# Substitutions in a minibinder against DinB

The target is damage-inducible protein DinB from Bacillaceae.

Target sequence: MLLSMETKLQYHHWANRTLLEHINQLDEELFIKEVNSIFPSLAAIFEHIYSVDSMWRKRISGEKAPVLETIKFDSPTMAIQSFDQLYQLYKQLYIIEGKISYQNSKGEMFQNELYEIIEHLSNHGTYHRGNASAVLHQLGHNSVSTDLIFFLRMVTK

Starting binder sequence: GKTEGEKEAERKIKSYAYFAKEFPISIKNAEKAMKRLEAAKAATSSKETKEELQLMYIALKIRRKGLIGSLKAVKEMHRLQKVLLKILKKLR

This is the structural model for those sequences.
């Protein structure tokens, strides 16, 4: 049985929240600390995830989103609050049926099913949370698991 | 033979024509869903359920408005690409 797109987005939200809560428990300054990585900080990684998720919400809702809009997270708490608000907006979109047509920054037109877009968000977030775990280890800290199976065990009880 | 510019214009014409047919389908689906939500709101006595359905209705209304704007834009882009193709054929 395939997971519903609702469950996949709930996983994605839980995974972001779990890792951000872990970081918040360690050292608040750790989140914004500059690192020698593709992303300049843990904050920058979550800012990127949020910006991509926000762009797709706009595309699904029929709004124009030709480029990523930047956001700055001063703390894990601010990031958590922003993600909570964003995914609450996503819940309102689950009733949309049919394909989502959208335009990229070059004006090219594309089309995807809503569940494909949600799958992409979950996959994209998983990739970058791996980067966040690597940065945590570089900074001398353990990460926390955000494996899908742990989430599924929790919600199937 | 056809230039690279002509091939690109032809691809865009096909793409814009395809989406000009797709946006009206999406608009109609949004309108149908809005009607179903209104009926569901009228059928429930639960204040909490009415509020949830209203939020979904508002989201669909915003989407419908965006789709209408996108349809208008893609029709204009389709028209402009046809004009461009005629010019490129004359320059061949």
């Amino acid at each position: 049985m395939l997971l519903s797109m609702e469950t996949k987005l709930q996983y994605h939200h839980w995974a972001n929240r779990t890792l951000l809560e872990h970081i918040n428990q360690l050292d608040e300054e750790l989140f914004i600390k500059e690192v020698n990585s593709i992303f300049p900080s843990l904050a920058a990684i979550f800012e990127h995830i949020y910006s991509v998720d926000s762009m797709w919400r706009k595309r699904i809702s029929g709004e124009k989103a030709p480029v990523l809009e930047t956001i700055k997270f001063d703390s894990p708490t601010m990031a958590i609050q922003s993600f909570d608000q964003l995914y609450q907006l996503y819940k309102q979109l689950y009733i949309i049926e049919g394909k989502i047509s959208y335009q990229n920054s070059k004006g090219e037109m594309f089309q995807n099913e809503l569940y494909e877009i949600i799958e992409h968000l979950s996959n994209h977030g998983t990739y970058h949370r791996g980067n966040a775990s690597a940065v945590l280890h570089q900074l001398g800290h353990n990460s926390v698991s955000t494996d899908l199976i742990f989430f599924l065990r929790m919600v199937t009880k | 033979g056809k230039t690279e510019g002509e091939k690109e214009a032809e691809r865009k014409i096909k793409s814009y024509a395809y989406f000009a047919k797709e946006f009206p389908i999406s608009i109609k689906n949004a309108e149908k869903a809005m009607k179903r939500l209104e009926a569901a709101k009228a059928a429930t006595s639960s204040k909490e359920t009415k509020e949830e359905l209203q939020l979904m209705y508002i989201a669909l209304k915003i989407r419908r408005k965006g789709l209408i704007g996108s349809l208008k834009a893609v029709k204009e882009m389709h028209r402009l690409q046809k004009v461009l193709l005629k010019i490129l054929k004359k320059l061949r």

All structures here were computed rather than measured, so every effect on binding is a prediction.

## Helix 2 and the target surface around I60 and I95

The first mutant carried R63P, in binder helix 2. Predicted binding after this substitution was far weaker than for the starting design, which remained the baseline. R63 had hydrogen-bonded to the backbone of target I60 and lain against target S61 and I96. With proline, the binder could not be placed reliably on the target. Proline cannot donate that hydrogen bond and also tends to break helices, so either effect may have contributed.

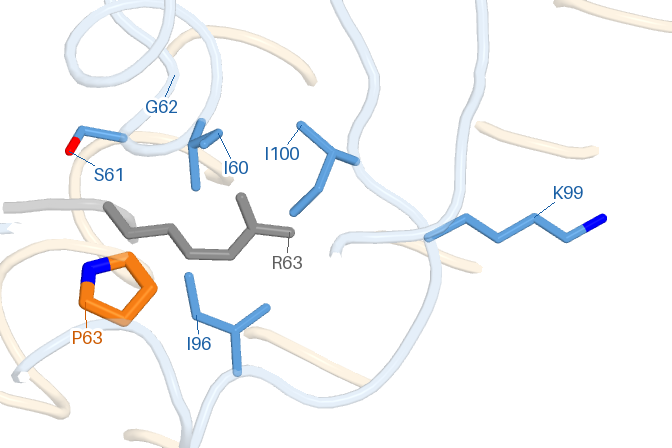
R63P, with the old side chain in gray, the new one in orange, and target residues including I60, S61 and I96 in blue. Dashes in these pictures mark polar contacts in a single prediction; the text counts only contacts that most of the models share.

With L55R in place, the target was predicted to be engaged less well than by the baseline. L55, also in helix 2, had rested against target Q92, whereas the mutant had no dependable binding position. A long, charged side chain may be a poor replacement for compact nonpolar packing here, although no new contacts were available to confirm this. Leucine was kept.

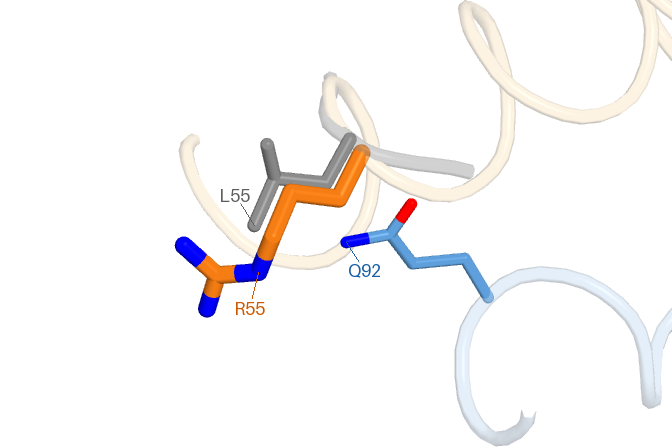
L55R beside target Q92, with the mutant superimposed on the baseline pose.

Once L60M was introduced in helix 2, the modelled binder held the target far more tightly. Leucine had reached only target I95, but methionine touched L93, I95 and I96, and binder A33 gained a contact with target I95 as well. The longer, unbranched side chain probably followed this hydrophobic patch more closely than leucine could. This mutant became the baseline.

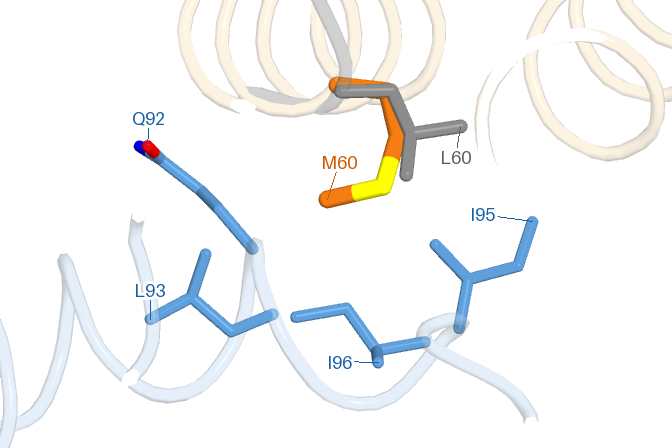
L60M among target Q92, L93, I95 and I96.

## Helix 1 along the target strands and adjoining loop

The binder was next altered by E22Y, in helix 1, and its predicted grip was thereby tightened. Glutamate had formed a hydrogen bond to target Q111. Tyrosine bonded instead to the backbone of target K99 and packed against both K99 and Q111. The gain plausibly came from combining a broad ring for packing with a hydroxyl that could reach the loop backbone. E22Y was carried forward alongside L60M.

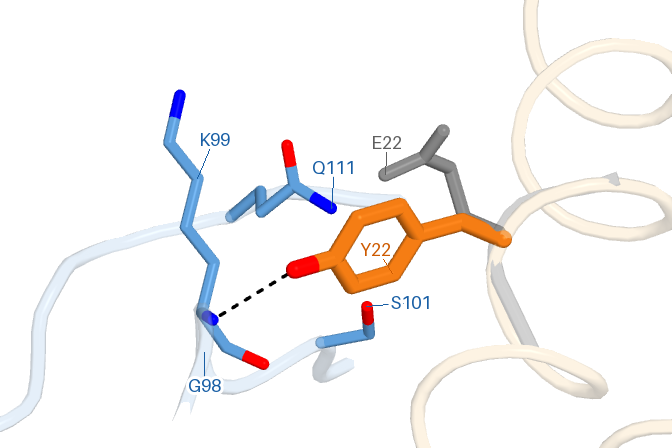
E22Y with target G98, K99, S101 and Q111.

According to the model, Y18L likely diminished binding. Y18, one helical turn from binder Y22, had both packed against and hydrogen-bonded to target Q111, while leucine made no lasting contact with the target. The losses spread along the helix: Y22 gave up its bond and packing with target K99, and binder A33 parted from target I95. This suggested that Y18 helped to seat helix 1, and it was retained.

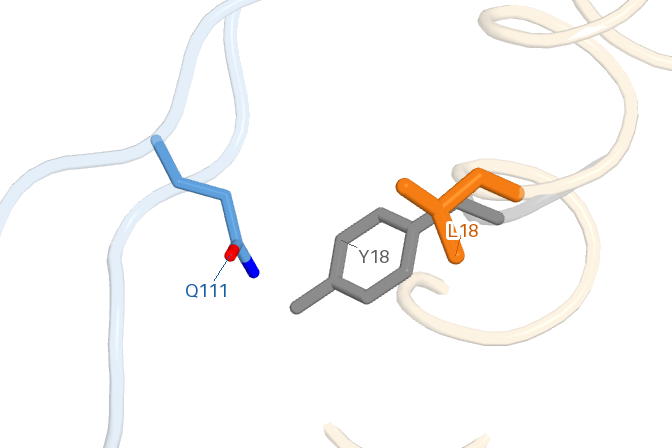
Y18L next to target Q111.

Where A33L was made, farther along helix 1, computed affinity slipped. Alanine had touched only target I95. Leucine reached target Q92, L93 and I95, but the binder sat differently on the target. The added nonpolar bulk may have been accommodated only by a less favorable overall fit, so more contact at one position need not mean a better interface. The baseline was unchanged.

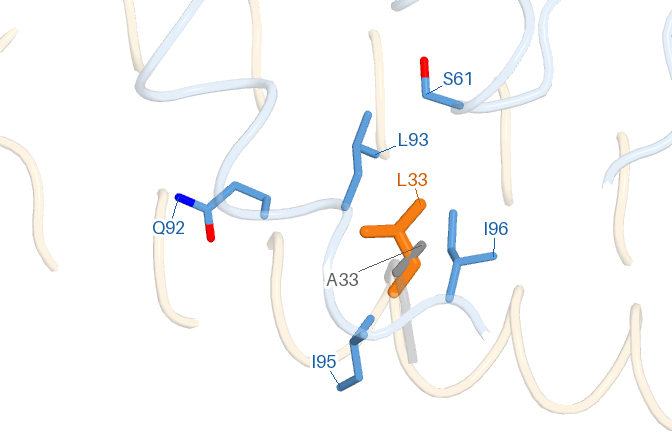
A33L near target Q92, L93 and I95, with the baseline binder superimposed on the new pose.

Predicted binding after Y22L was far weaker. In place of tyrosine's backbone bond to target K99 and its packing against K99 and Q111, leucine only grazed target S101 and Q111. Packing was also lost between binder Y18 and target Q111, and between binder M56 and target Q92. New contacts from binder V74 and M77 to target M109 and Q103, respectively, did not compensate. Since both glutamate and tyrosine had made a hydrogen bond, position 22 appeared to need reach and a polar tip. Y22 stayed.

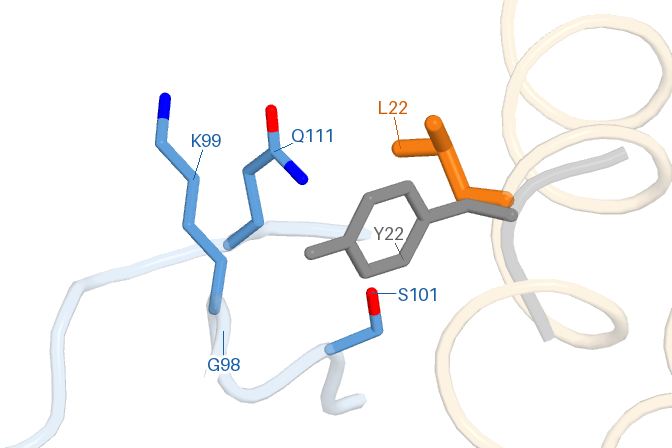
Y22L with target G98, K99, S101 and Q111.

## Helix 2 beside the target G62–K64 loop

With G66N in place, the modelled binder engaged the target better than the baseline did. Glycine, having no side chain, had scarcely met target G62. Asparagine hydrogen-bonded to the backbone of target S61 and lay against target G62 and E63, while binder S70 gained a bond to the backbone of G62. Backbone groups are often left exposed where a helix gives way to a loop, as the target's does here, which may explain why a small amide suited the site. G66N joined the baseline.

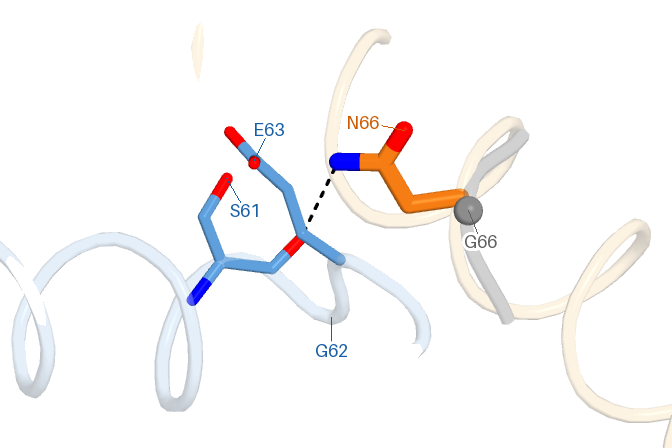
G66N beside target S61, G62 and E63.

Once A73W was introduced, the binder was predicted to bind about as before. Alanine had contacted target K64, and tryptophan kept that contact while extending to target Q103. However, binder Y16 lost its bond to the backbone of target G107 and its packing against target M109, and binder S70 lost its bond to target G62. The gains and losses may have cancelled, and the substitution was not kept.

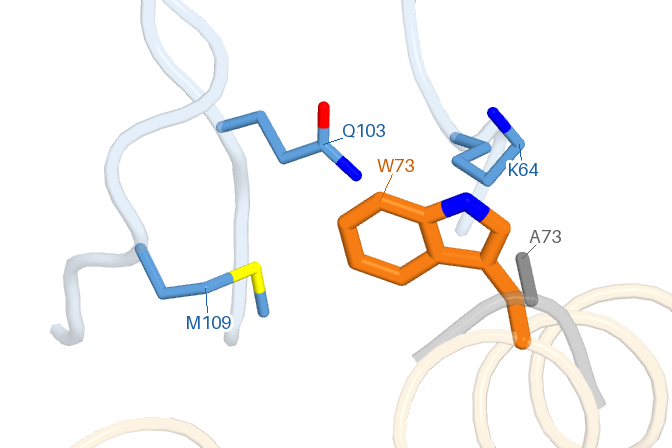
A73W with target K64, Q103 and M109.

## The surroundings of target I96 and S61

The binder was then altered by A33E, which left its computed grip much as it was. Where alanine had met only target I95, glutamate packed against I95 and I96 and hydrogen-bonded to the backbone of target E97. In helix 2, binder L67 gained contact with target G62, and target K64 exchanged its contact with binder A73 for packing with V74 and a backbone bond with S70. These additions brought no evident net benefit, so alanine remained. Unlike leucine, glutamate was tolerated, perhaps because its flexible chain and polar end could settle along the loop.

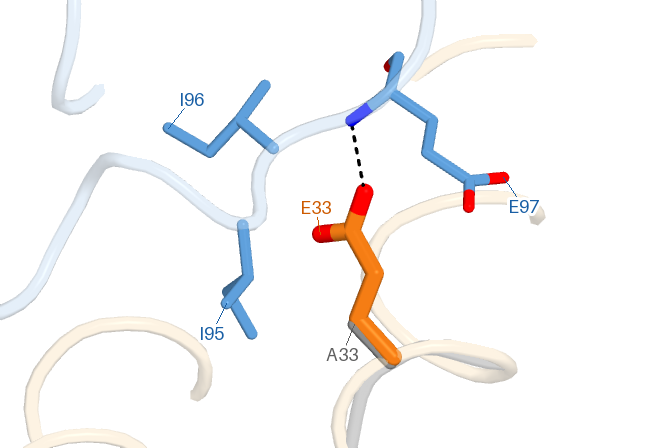
A33E against target I95, I96 and E97.

From what the model indicated, I62T likely had little effect on binding. Isoleucine at this helix 2 position had only brushed target S61, and threonine did the same. With so little contact, the change from a nonpolar to a smaller polar side chain apparently mattered little. The baseline kept isoleucine.

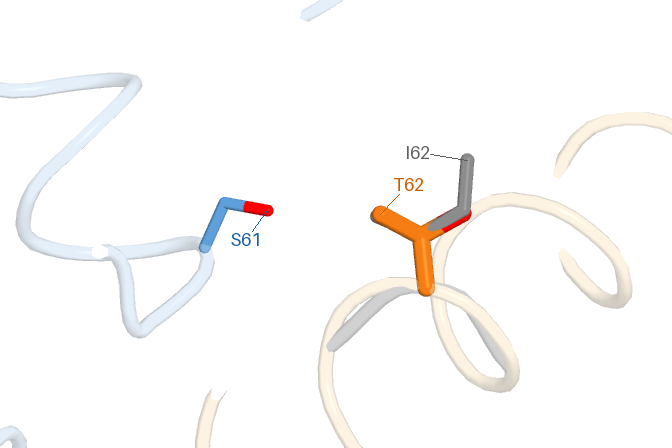
I62T near target S61.

## The target strands around M109

Where F19I was made, in helix 1, predicted affinity fell sharply. Phenylalanine had spanned target S101, M109, F110 and Q111, but isoleucine reached only M109 and Q111. The neighboring binder residue, Y18, also lost both its hydrogen bond and its packing with target Q111. A short, branched side chain seemed unable to cover the strands as a flat ring did, and F19 was retained.

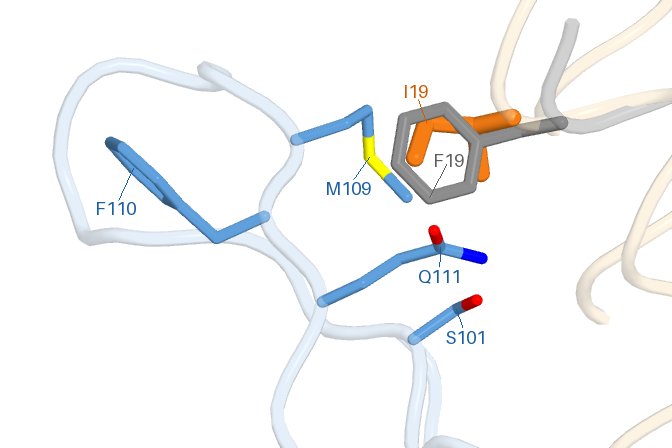
F19I over target S101, M109, F110 and Q111.

Computed binding after F19Y was about the same as for the baseline. Tyrosine preserved the packing against target S101, M109, F110 and Q111, and its hydroxyl added no hydrogen bond to the target. Taken with F19I, this pointed to the aromatic ring as the important feature. The substitution was not carried forward.

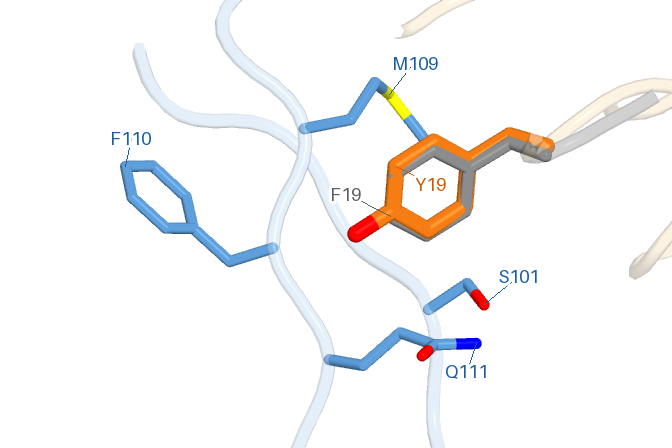
F19Y over target S101, M109, F110 and Q111.

## The target patch from Q92 to I96

With A33I in place, the target was predicted to be engaged far less well than by the baseline, which kept alanine. Isoleucine touched target L93 and I96 instead of I95, and the binder shifted to a different pose. Size alone was an unlikely explanation, because glutamate had been tolerated. Leucine and isoleucine both repositioned the binder, suggesting that branched nonpolar bulk fitted poorly here, especially when the branch lay next to the backbone.

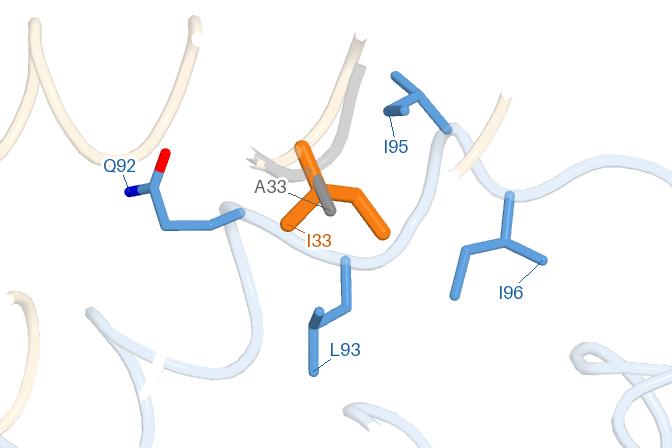
A33I near target L93, I95 and I96, with the baseline binder superimposed on the new pose.

Once M56Q was introduced in helix 2, the binder was expected to hold the target much as before. Methionine had packed against target Q92 and I95. The glutamine residue stayed against Q92 and formed a hydrogen bond to it through its own backbone, but no longer touched I95. The new bond may have offset the lost packing, and methionine was kept.

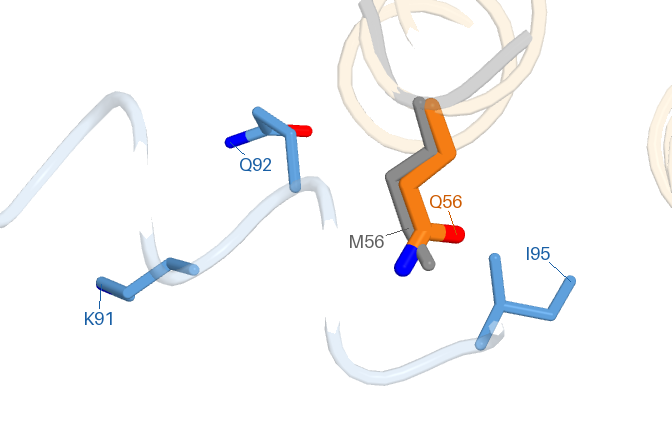
M56Q with target K91, Q92 and I95.

## What DinB wants from a binder

The best design was L60M/E22Y/G66N. It was predicted to bind far better than the starting design, and its interface was modelled with confidence.

Final binder sequence: GKTEGEKEAERKIKSYAYFAKYFPISIKNAEKAMKRLEAAKAATSSKETKEELQLMYIAMKIRRKNLIGSLKAVKEMHRLQKVLLKILKKLR

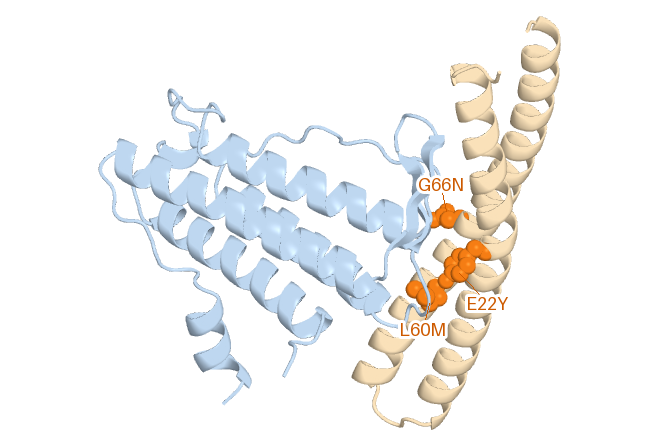
The final complex, with the target in pale blue, the binder in pale orange and the side chains of L60M/E22Y/G66N as orange spheres.

The predictions favored aromatic side chains on binder helix 1, facing the target strands. Position 19 called for a ring, either phenylalanine or tyrosine, across target S101 and M109–Q111. Tyrosines at binder positions 18 and 22 combined packing with hydrogen bonds to target Q111 and the K99 backbone, respectively.

On helix 2, the predictions favored flexible, nonpolar methionine at position 60 against target L93, I95 and I96, with leucine at position 55 against target Q92. They also favored polar partners for the backbone of target I60, S61 and G62, supplied by binder R63, N66 and S70. Binder positions 56, 62 and 73 each tolerated the one substitution tried, without clear gain.

The changes to avoid, by these predictions, were branched aliphatic residues in place of the rings at binder positions 18, 19 and 22, proline at 63 and arginine at 55. At position 33, alanine or glutamate was preferable to leucine or isoleucine, both of which changed how the binder sat on the target.